# Designing a minibinder against a P-II family protein

The surface this binder is to cover combines strands, neighbouring helices and loops, with both hydrophobic and charged side chains. It belongs to a nitrogen regulatory protein of the P-II family from Sedimentibacter.

Target sequence: MNNISLPKNIKLFITIVNRGNGEKITEMLRENEIMFNIIALGKGTAKSEILNYLGLGQTDKDIILSVVSEEKVPIIINNLREQFNLKEPGNGIAFSIPISSVDSAVALELISSIINNDKE

Starting 70-residue minibinder: SSESAERVAAEAISVLALAFGNGIDEVDILVADDPEVEREIREAARRLERENRTPITLTINGRRFDLSKQ

Predicted starting complex, target first:
Amino acid sequence: MNNISLPKNIKLFITIVNRGNGEKITEMLRENEIMFNIIALGKGTAKSEILNYLGLGQTDKDIILSVVSEEKVPIIINNLREQFNLKEPGNGIAFSIPISSVDSAVALELISSIINNDKE
Amino acid sequence: SSESAERVAAEAISVLALAFGNGIDEVDILVADDPEVEREIREAARRLERENRTPITLTINGRRFDLSKQ
Repeated sequence: MNNISLPKNIKLFITIVNRGNGEKITEMLRENEIMFNIIALGKGTAKSEILNYLGLGQTDKDIILSVVSEEKVPIIINNLREQFNLKEPGNGIAFSIPISSVDSAVALELISSIINNDKE
Repeated sequence: SSESAERVAAEAISVLALAFGNGIDEVDILVADDPEVEREIREAARRLERENRTPITLTINGRRFDLSKQ
């Protein structure tokens, strides 16, 4: 009960798609009750910090960072495969990692960044 | 095309290297349904696991891989 509550069934979901598709992905996420989404568009500062941490620092892509409950991950993956054609080469990739596996300080910073960008 | 597959694989491999280097123990990857992409990711993951000696649960497109066996 010290600082972070309930990270073990929460995933950091990272979706990387061709530019211009990020808003459509975010709309699909909101339709599935995933409300904490950040789009890193173009070459802004938020994009470069997170992209560099992930090793993706030079891309013409939309990057969507989402905090997602574990049970919703299969639904989102299916929608990305079928509605956004991620099963075909060249349309994007996605990752799901447990937020509890990320260092606590890094996880808090990422969550805080997501929350602050969402209020903009 | 093999150029698109190479780019997709390289992006996924970069994420895997980061995961192994930071002690992340589970990665679930969604990529194109392309056997060459999947093979390249699996081969890189096995190398990274041996180098880091850190067990990781890897799933690619809903299929789980046991990196410790081969």

All structures and outcomes here are computed, not measured. Each variant is made from, and compared with, the incumbent, meaning the best design so far. Edited residues always belong to the binder.

## 1. Asp33Glu

In which direction, if any, does Asp33Glu move binding?

Result: Neither way; predicted binding is about the same, and the starting design remains the incumbent. This loop edit lengthens the side chain while keeping its negative charge. Neither design has a reliable placement on the target.

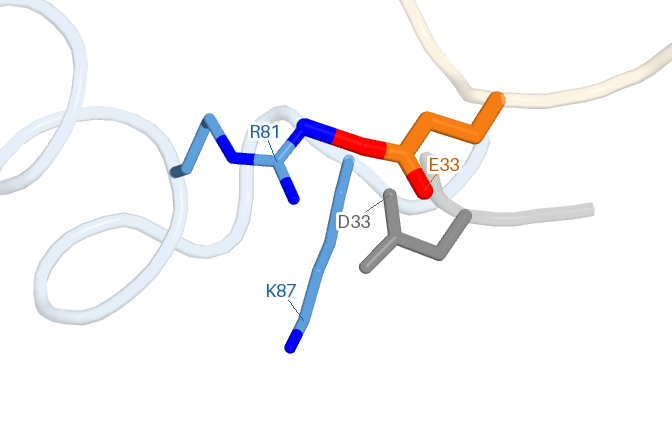
Asp33Glu with target Arg81 and Lys87, showing the old side chain in gray, the new in orange and target residues in blue. Each close-up shows one of several predicted models, with close polar atoms joined by dashes; the text counts only contacts that most of the models share.

## 2. Ile24His, Ile29Gln and Leu30Thr

Would this variant bind less well than the incumbent?

Result: Yes, it is predicted to bind less well and is dropped. One loop residue and two strand residues become more polar. Losing hydrophobic surface may hurt, but no dependable contacts are available to check this.

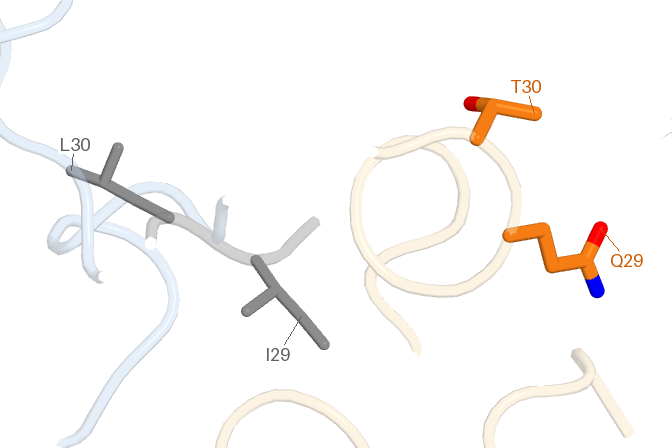
Leu30Thr and Ile29Gln, with the old binder overlaid on the new pose and no target residue near enough to draw.

## 3. Asp25Leu and Val27Ser

Does this variant bind more tightly than the incumbent?

Result: No; predicted binding is weaker, so the incumbent stays. Loop position 25 loses a charge, and strand position 27 loses a branched side chain that generally favors strands. With placement still uncertain, the cause is unclear.

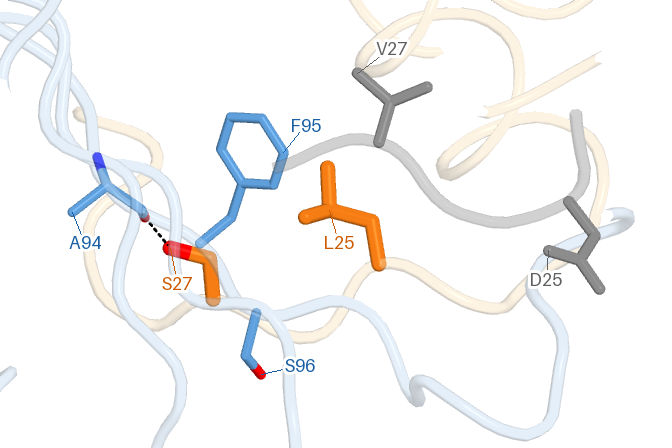
Val27Ser and Asp25Leu with target Ala94, Phe95 and Ser96, the old binder overlaid on the new pose.

## 4. Glu26Trp, Ile29Val and Ala32Glu

How do these edits change binding?

Result: They erode predicted binding and are discarded. The strand gains a bulky aromatic at 26 and loses a little bulk at 29, while the following loop gains a charge. No trustworthy pose emerges to explain the loss.

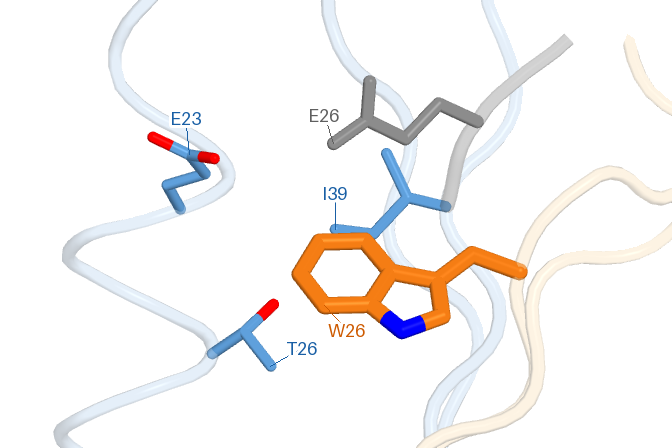
Glu26Trp with target Glu23, Thr26 and Ile39, the old binder overlaid on the new pose.

## 5. Val8Phe, Ile24Ser and Asp33Tyr

Does this variant gain or lose affinity?

Result: It loses predicted affinity and is set aside. Aromatic rings enter the first helix and loop position 33, while loop position 24 becomes small and polar. Contacts remain too uncertain to interpret.

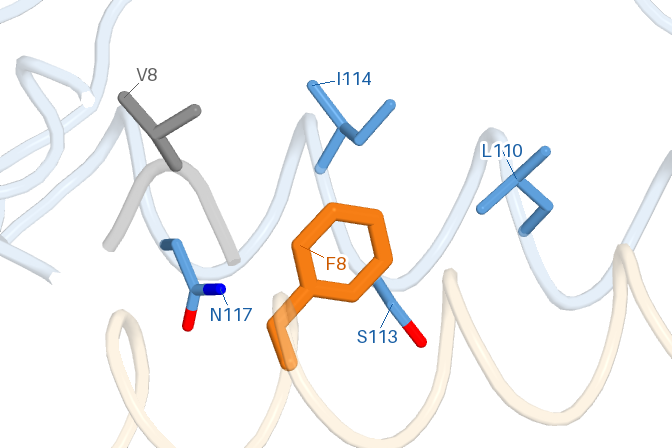
Val8Phe with target Leu110, Ser113, Ile114 and Asn117, the old binder overlaid on the new pose.

## 6. Asp33Ser

Which way, if any, does Asp33Ser move binding?

Result: Downward; predicted binding deteriorates, so Asp33 stays. Since glutamate is tolerated here and serine is not, this loop position may prefer a negative charge, although neither variant docks convincingly.

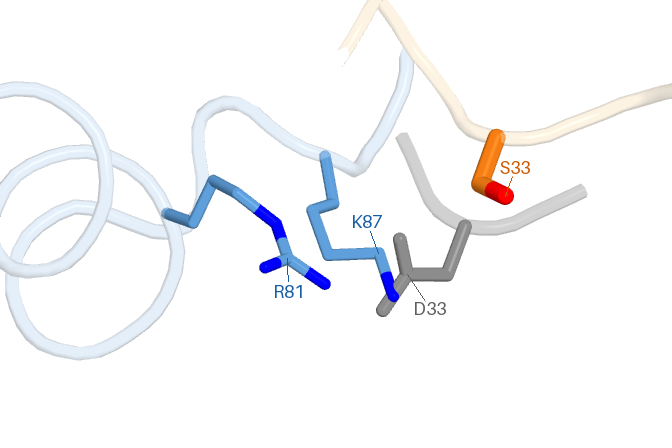
Asp33Ser with target Arg81 and Lys87.

## 7. Ser4Ala and Asp28Val

Would this variant bind less well than the incumbent?

Result: No, it is predicted to bind better and becomes the incumbent. The binder now has a well-defined placement. Its helix residue Ala4 rests against target Pro89, and its strand residue Val28 forms a backbone hydrogen bond with target Ser96. Alanine favors helices and valine favors strands, so either edit could steady the binding shape.

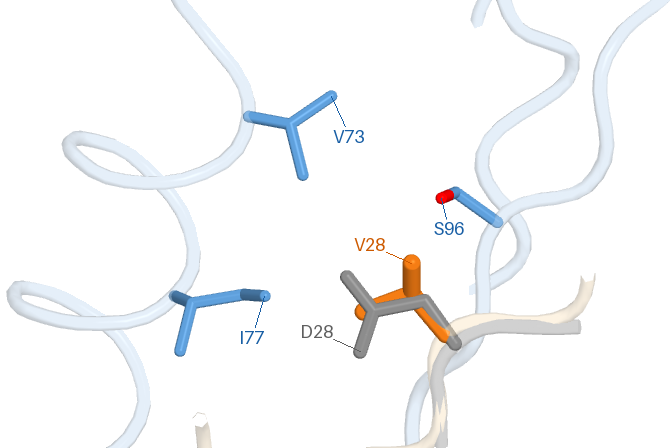
Asp28Val with target Val73, Ile77 and Ser96.

## 8. Val28Ser

Does the Val28Ser variant bind more tightly than the incumbent?

Result: No; predicted binding is weaker, and Val28 stays. The pose, including the backbone bond to target Ser96, becomes uncertain. Serine has the same backbone groups, so valine probably helps this design indirectly, by keeping the strand extended.

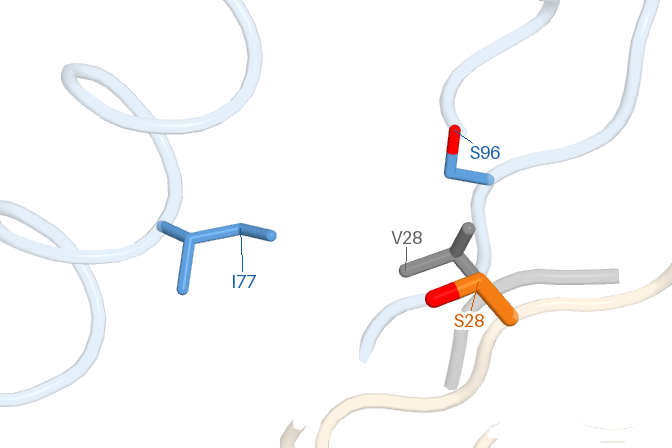
Val28Ser with target Ile77 and Ser96.

## 9. Ala19Ile, Val28Ser and Leu30Phe

What do these edits do to binding?

Result: They greatly boost predicted binding, and all three are carried forward. In the helix, Ile19 reaches target Ile97, where alanine had no consistent partner. In the strand, Phe30 keeps leucine's contacts with target Ile77 and Ala94, including the backbone bond, but exchanges Leu80, Arg81 and Leu86 for Phe13 and Val73. An aromatic ring plausibly suits this hydrophobic patch.

As the binder shifts, its Val8 meets target Ile93 and its Val27 meets target Phe95, while its Glu26 loses a salt bridge to target Lys11. Binder Ser28 keeps the backbone bond to target Ser96. Since Val28Ser alone is unfavorable, its companions may compensate, but their contributions cannot be separated.

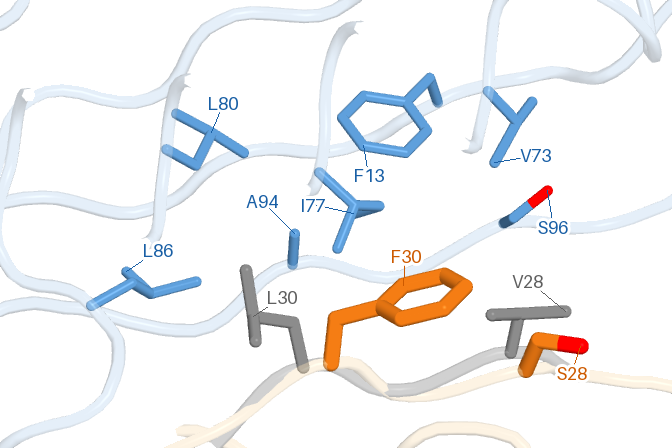
Leu30Phe and Val28Ser with target residues including Phe13, Val73, Ile77, Ala94 and Ser96.

## 10. Ala12Arg, Ile24Gly and Ser28Asp

Is affinity gained or lost with these edits?

Result: Predicted affinity falls sharply, and the incumbent stays. Helix residue Ala12 grazes target Ile93 and Phe95, whereas arginine finds no steady partner. Glycine removes the loop's packing against target Ile97 and only brushes Ser101. Binder Asp28 keeps the backbone bond and also packs against target Ser96.

The pose moves, separating binder Val8 from target Ile93, and binder Val15 and Val27 from target Phe95. Lost hydrophobic packing is a likely cause.

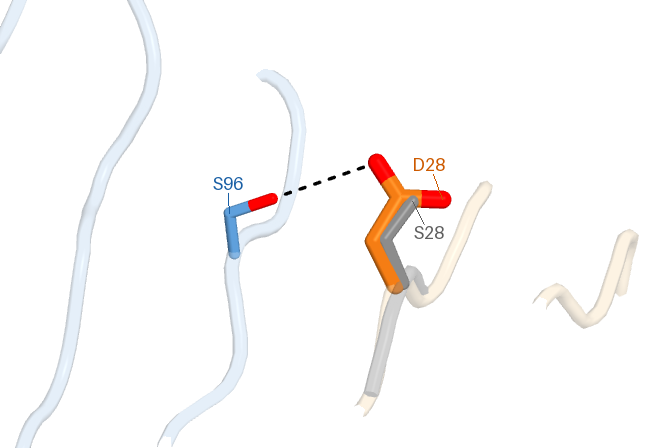
Ser28Asp with target Ser96.

## 11. Ile29Phe

In which direction, if any, does Ile29Phe move binding?

Result: Upward; predicted binding improves, and Phe29 is kept. Both side chains lie against target Phe95, but the larger ring may fit that aromatic partner better. Along the same binder strand, Phe30 also gains contact with Phe95, and Glu26 regains its salt bridge to target Lys11. Binder Ile19 loses touch with target Ile97.

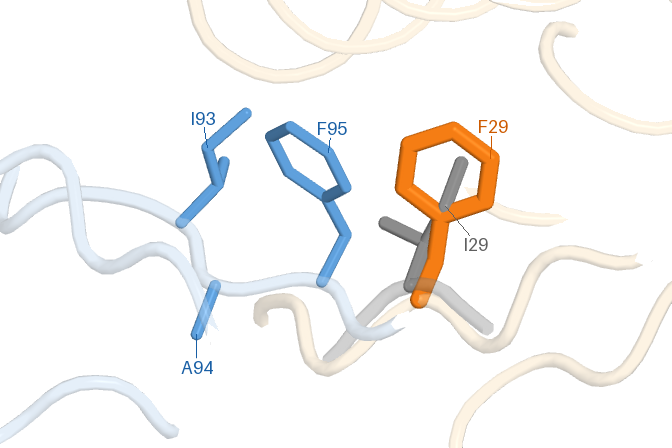
Ile29Phe with target Ile93, Ala94 and Phe95.

## 12. Val8Thr

Would the Val8Thr variant bind less well than the incumbent?

Result: No, it is expected to bind better and takes over. At this helix position, valine's packing against target Pro89 gives way to a hydrogen bond to the backbone of target Gly90. Threonine adds a hydroxyl at nearly the same size, which probably suits this loop backbone. Binder Asp34 gains contact with target Pro89, while the salt bridge to target Lys11 disappears again.

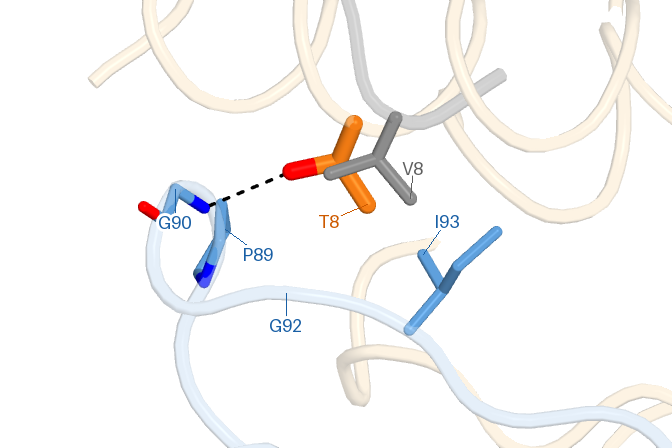
Val8Thr with target Pro89, Gly90, Gly92 and Ile93.

## 13. Glu11Ile and Phe30Tyr

Does this variant bind more tightly than the incumbent?

Result: No, predicted binding is essentially unchanged, and neither edit is kept. Helix position 11 trades a salt bridge with target Lys61 for packing against target Ile16 and Ile93. Tyr30 keeps phenylalanine's contacts except target Phe95, and binder Phe29 gains target Ile93. These gains and losses may cancel.

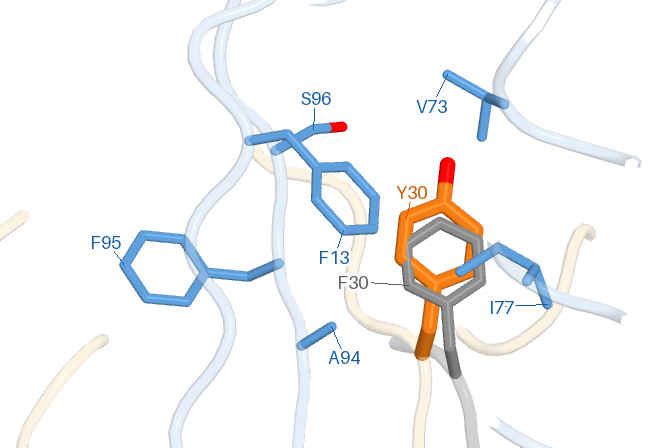
Phe30Tyr with target Phe13, Val73, Ile77 and Ala94 through Ser96.

## 14. Ala5Phe, Ser28Thr and Ala32Lys

How do these edits change binding?

Result: They severely erode predicted binding and are dropped. In the incumbent, helix residue Ala5 touches target Pro89, and Ser28 pairs with target Ser96. Loop residue Ala32 bonds to the backbone of target Leu86 and nestles against Glu88 and Pro89. The variant has no reliable placement, perhaps because larger side chains crowd this target loop, though no single edit can be blamed.

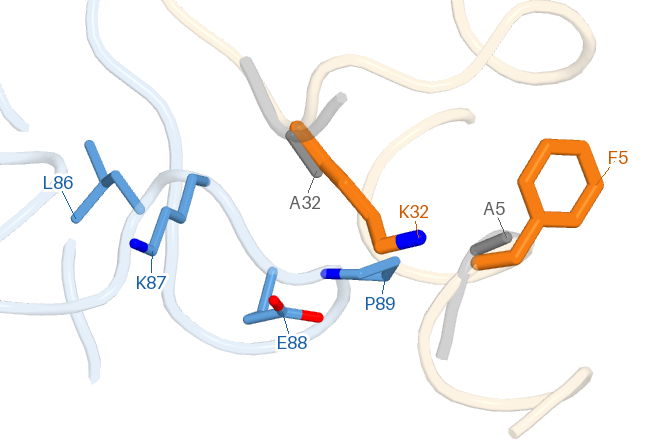
Ala32Lys and Ala5Phe with target Leu86 through Pro89, the variant overlaid on the earlier design's pose.

## 15. Thr8Tyr, Glu26Phe and Phe30Tyr

Does this variant gain or lose affinity?

Result: It suffers a large predicted loss, so the incumbent stays. Tyr8 replaces threonine's hydrogen bond with bonds to target Asn18 and packing against target Ile16, Lys61, Gly90, Gly92 and Ile93. Binder position 26 still touches target Pro98, while Tyr30 again loses target Phe95.

The binder shifts, and its Val15 gains target Ile14, but its Ala4, Glu11 and Ile24 lose target Pro89, Lys61 and Ile97, respectively. Bulky Tyr8 may make its new contacts at the expense of the wider fit, although it is not tested alone.

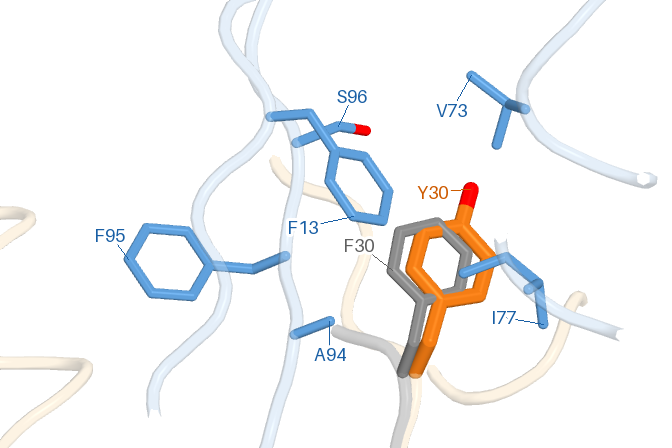
Phe30Tyr with target Phe13, Val73, Ile77 and Ala94 through Ser96.

## 16. Glu11Arg, Ser28Asp and Phe30Tyr

Which way, if any, do these edits move binding?

Result: No clear change is predicted, and the incumbent stays. Arg11 swaps the salt bridge to target Lys61 for one to Asp118, and lies against target Ile16 and Ile93. Asp28 adds a hydrogen bond to target Ser96 alongside the backbone bond, while Tyr30 loses target Phe95. Binder Leu18 meets target Ser113, and binder Glu26 pairs with target Lys11.

Aspartate is tolerated at 28 here, suggesting that variant 10 suffers mainly from its other edits.

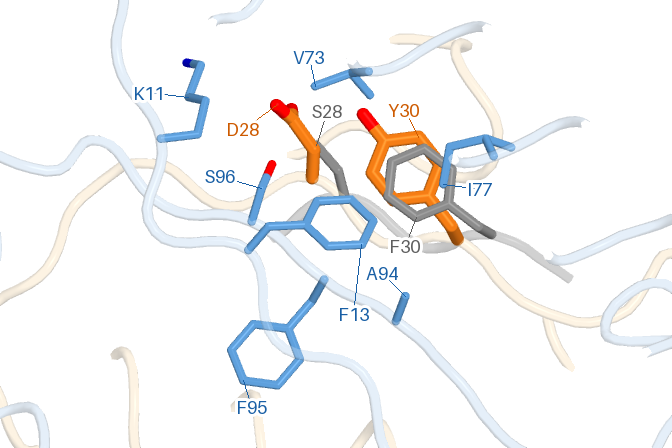
Phe30Tyr and Ser28Asp with target residues including Lys11, Phe13, Ile77, Phe95 and Ser96.

## 17. Ala32Leu

Would the Ala32Leu variant bind less well than the incumbent?

Result: Yes, it is predicted to bind far less well, so Ala32 stays. Alanine's close fit against target Leu86, Glu88 and Pro89 gives way to an uncertain pose. Together with variant 14, this suggests that the backbone bond to Leu86 leaves little room for a larger side chain.

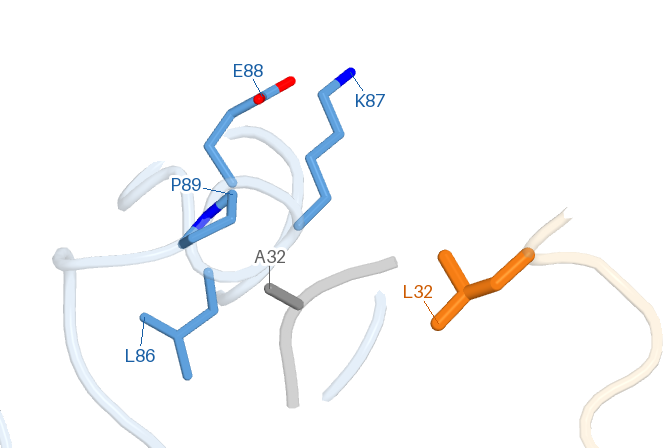
Ala32Leu with target Leu86 through Pro89, the variant overlaid on the earlier design's pose.

## What this target wants from a binder

The best design is variant 12, which has a confidently modelled interface and is predicted to bind far better than the start. Its net edits are Ser4Ala, Val8Thr, Ala19Ile, Asp28Ser, Ile29Phe and Leu30Phe.

Final sequence: SSEAAERTAAEAISVLALIFGNGIDEVSFFVADDPEVEREIREAARRLERENRTPITLTINGRRFDLSKQ

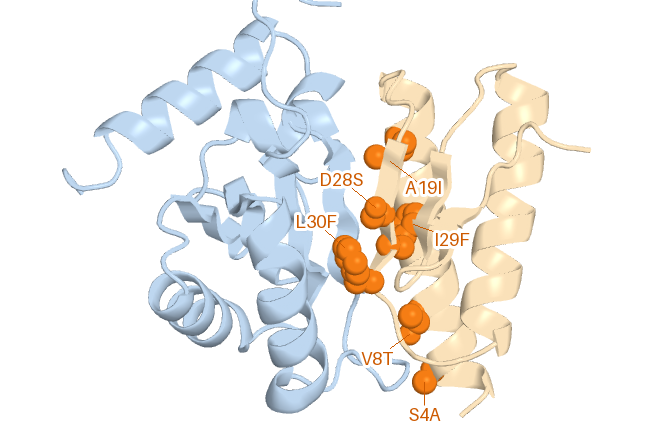
The final complex, with the target pale blue, the binder pale orange and side chains that differ from the start as orange spheres.

The predictions favor a binder strand that pairs with the target's, through backbone bonds from positions 28 and 30 to target Ser96 and Ala94. The side chains tolerated at 28 appear to depend on the surrounding design. Hydrophobic packing flanks this pairing: binder Phe29 meets target Phe95, binder Ile24 and Val27 cover target Ile97, and an aromatic ring at 30 lies against target Phe13, Val73 and Ile77.

Near the target loop spanning Leu86 to Gly90, the predictions favor compact binder residues, with alanine at 4, 5 and especially 32, and a hydrogen-bonding threonine at 8. An acidic residue appears to suit position 33, where the final aspartate forms a salt bridge with target Arg81. Binder position 11 seems more permissive.

The clearest thing to avoid is bulk at 32. Large side chains at 5, 8 or 12 and removal of Ile24 also accompany predicted losses, though only in combination with other edits.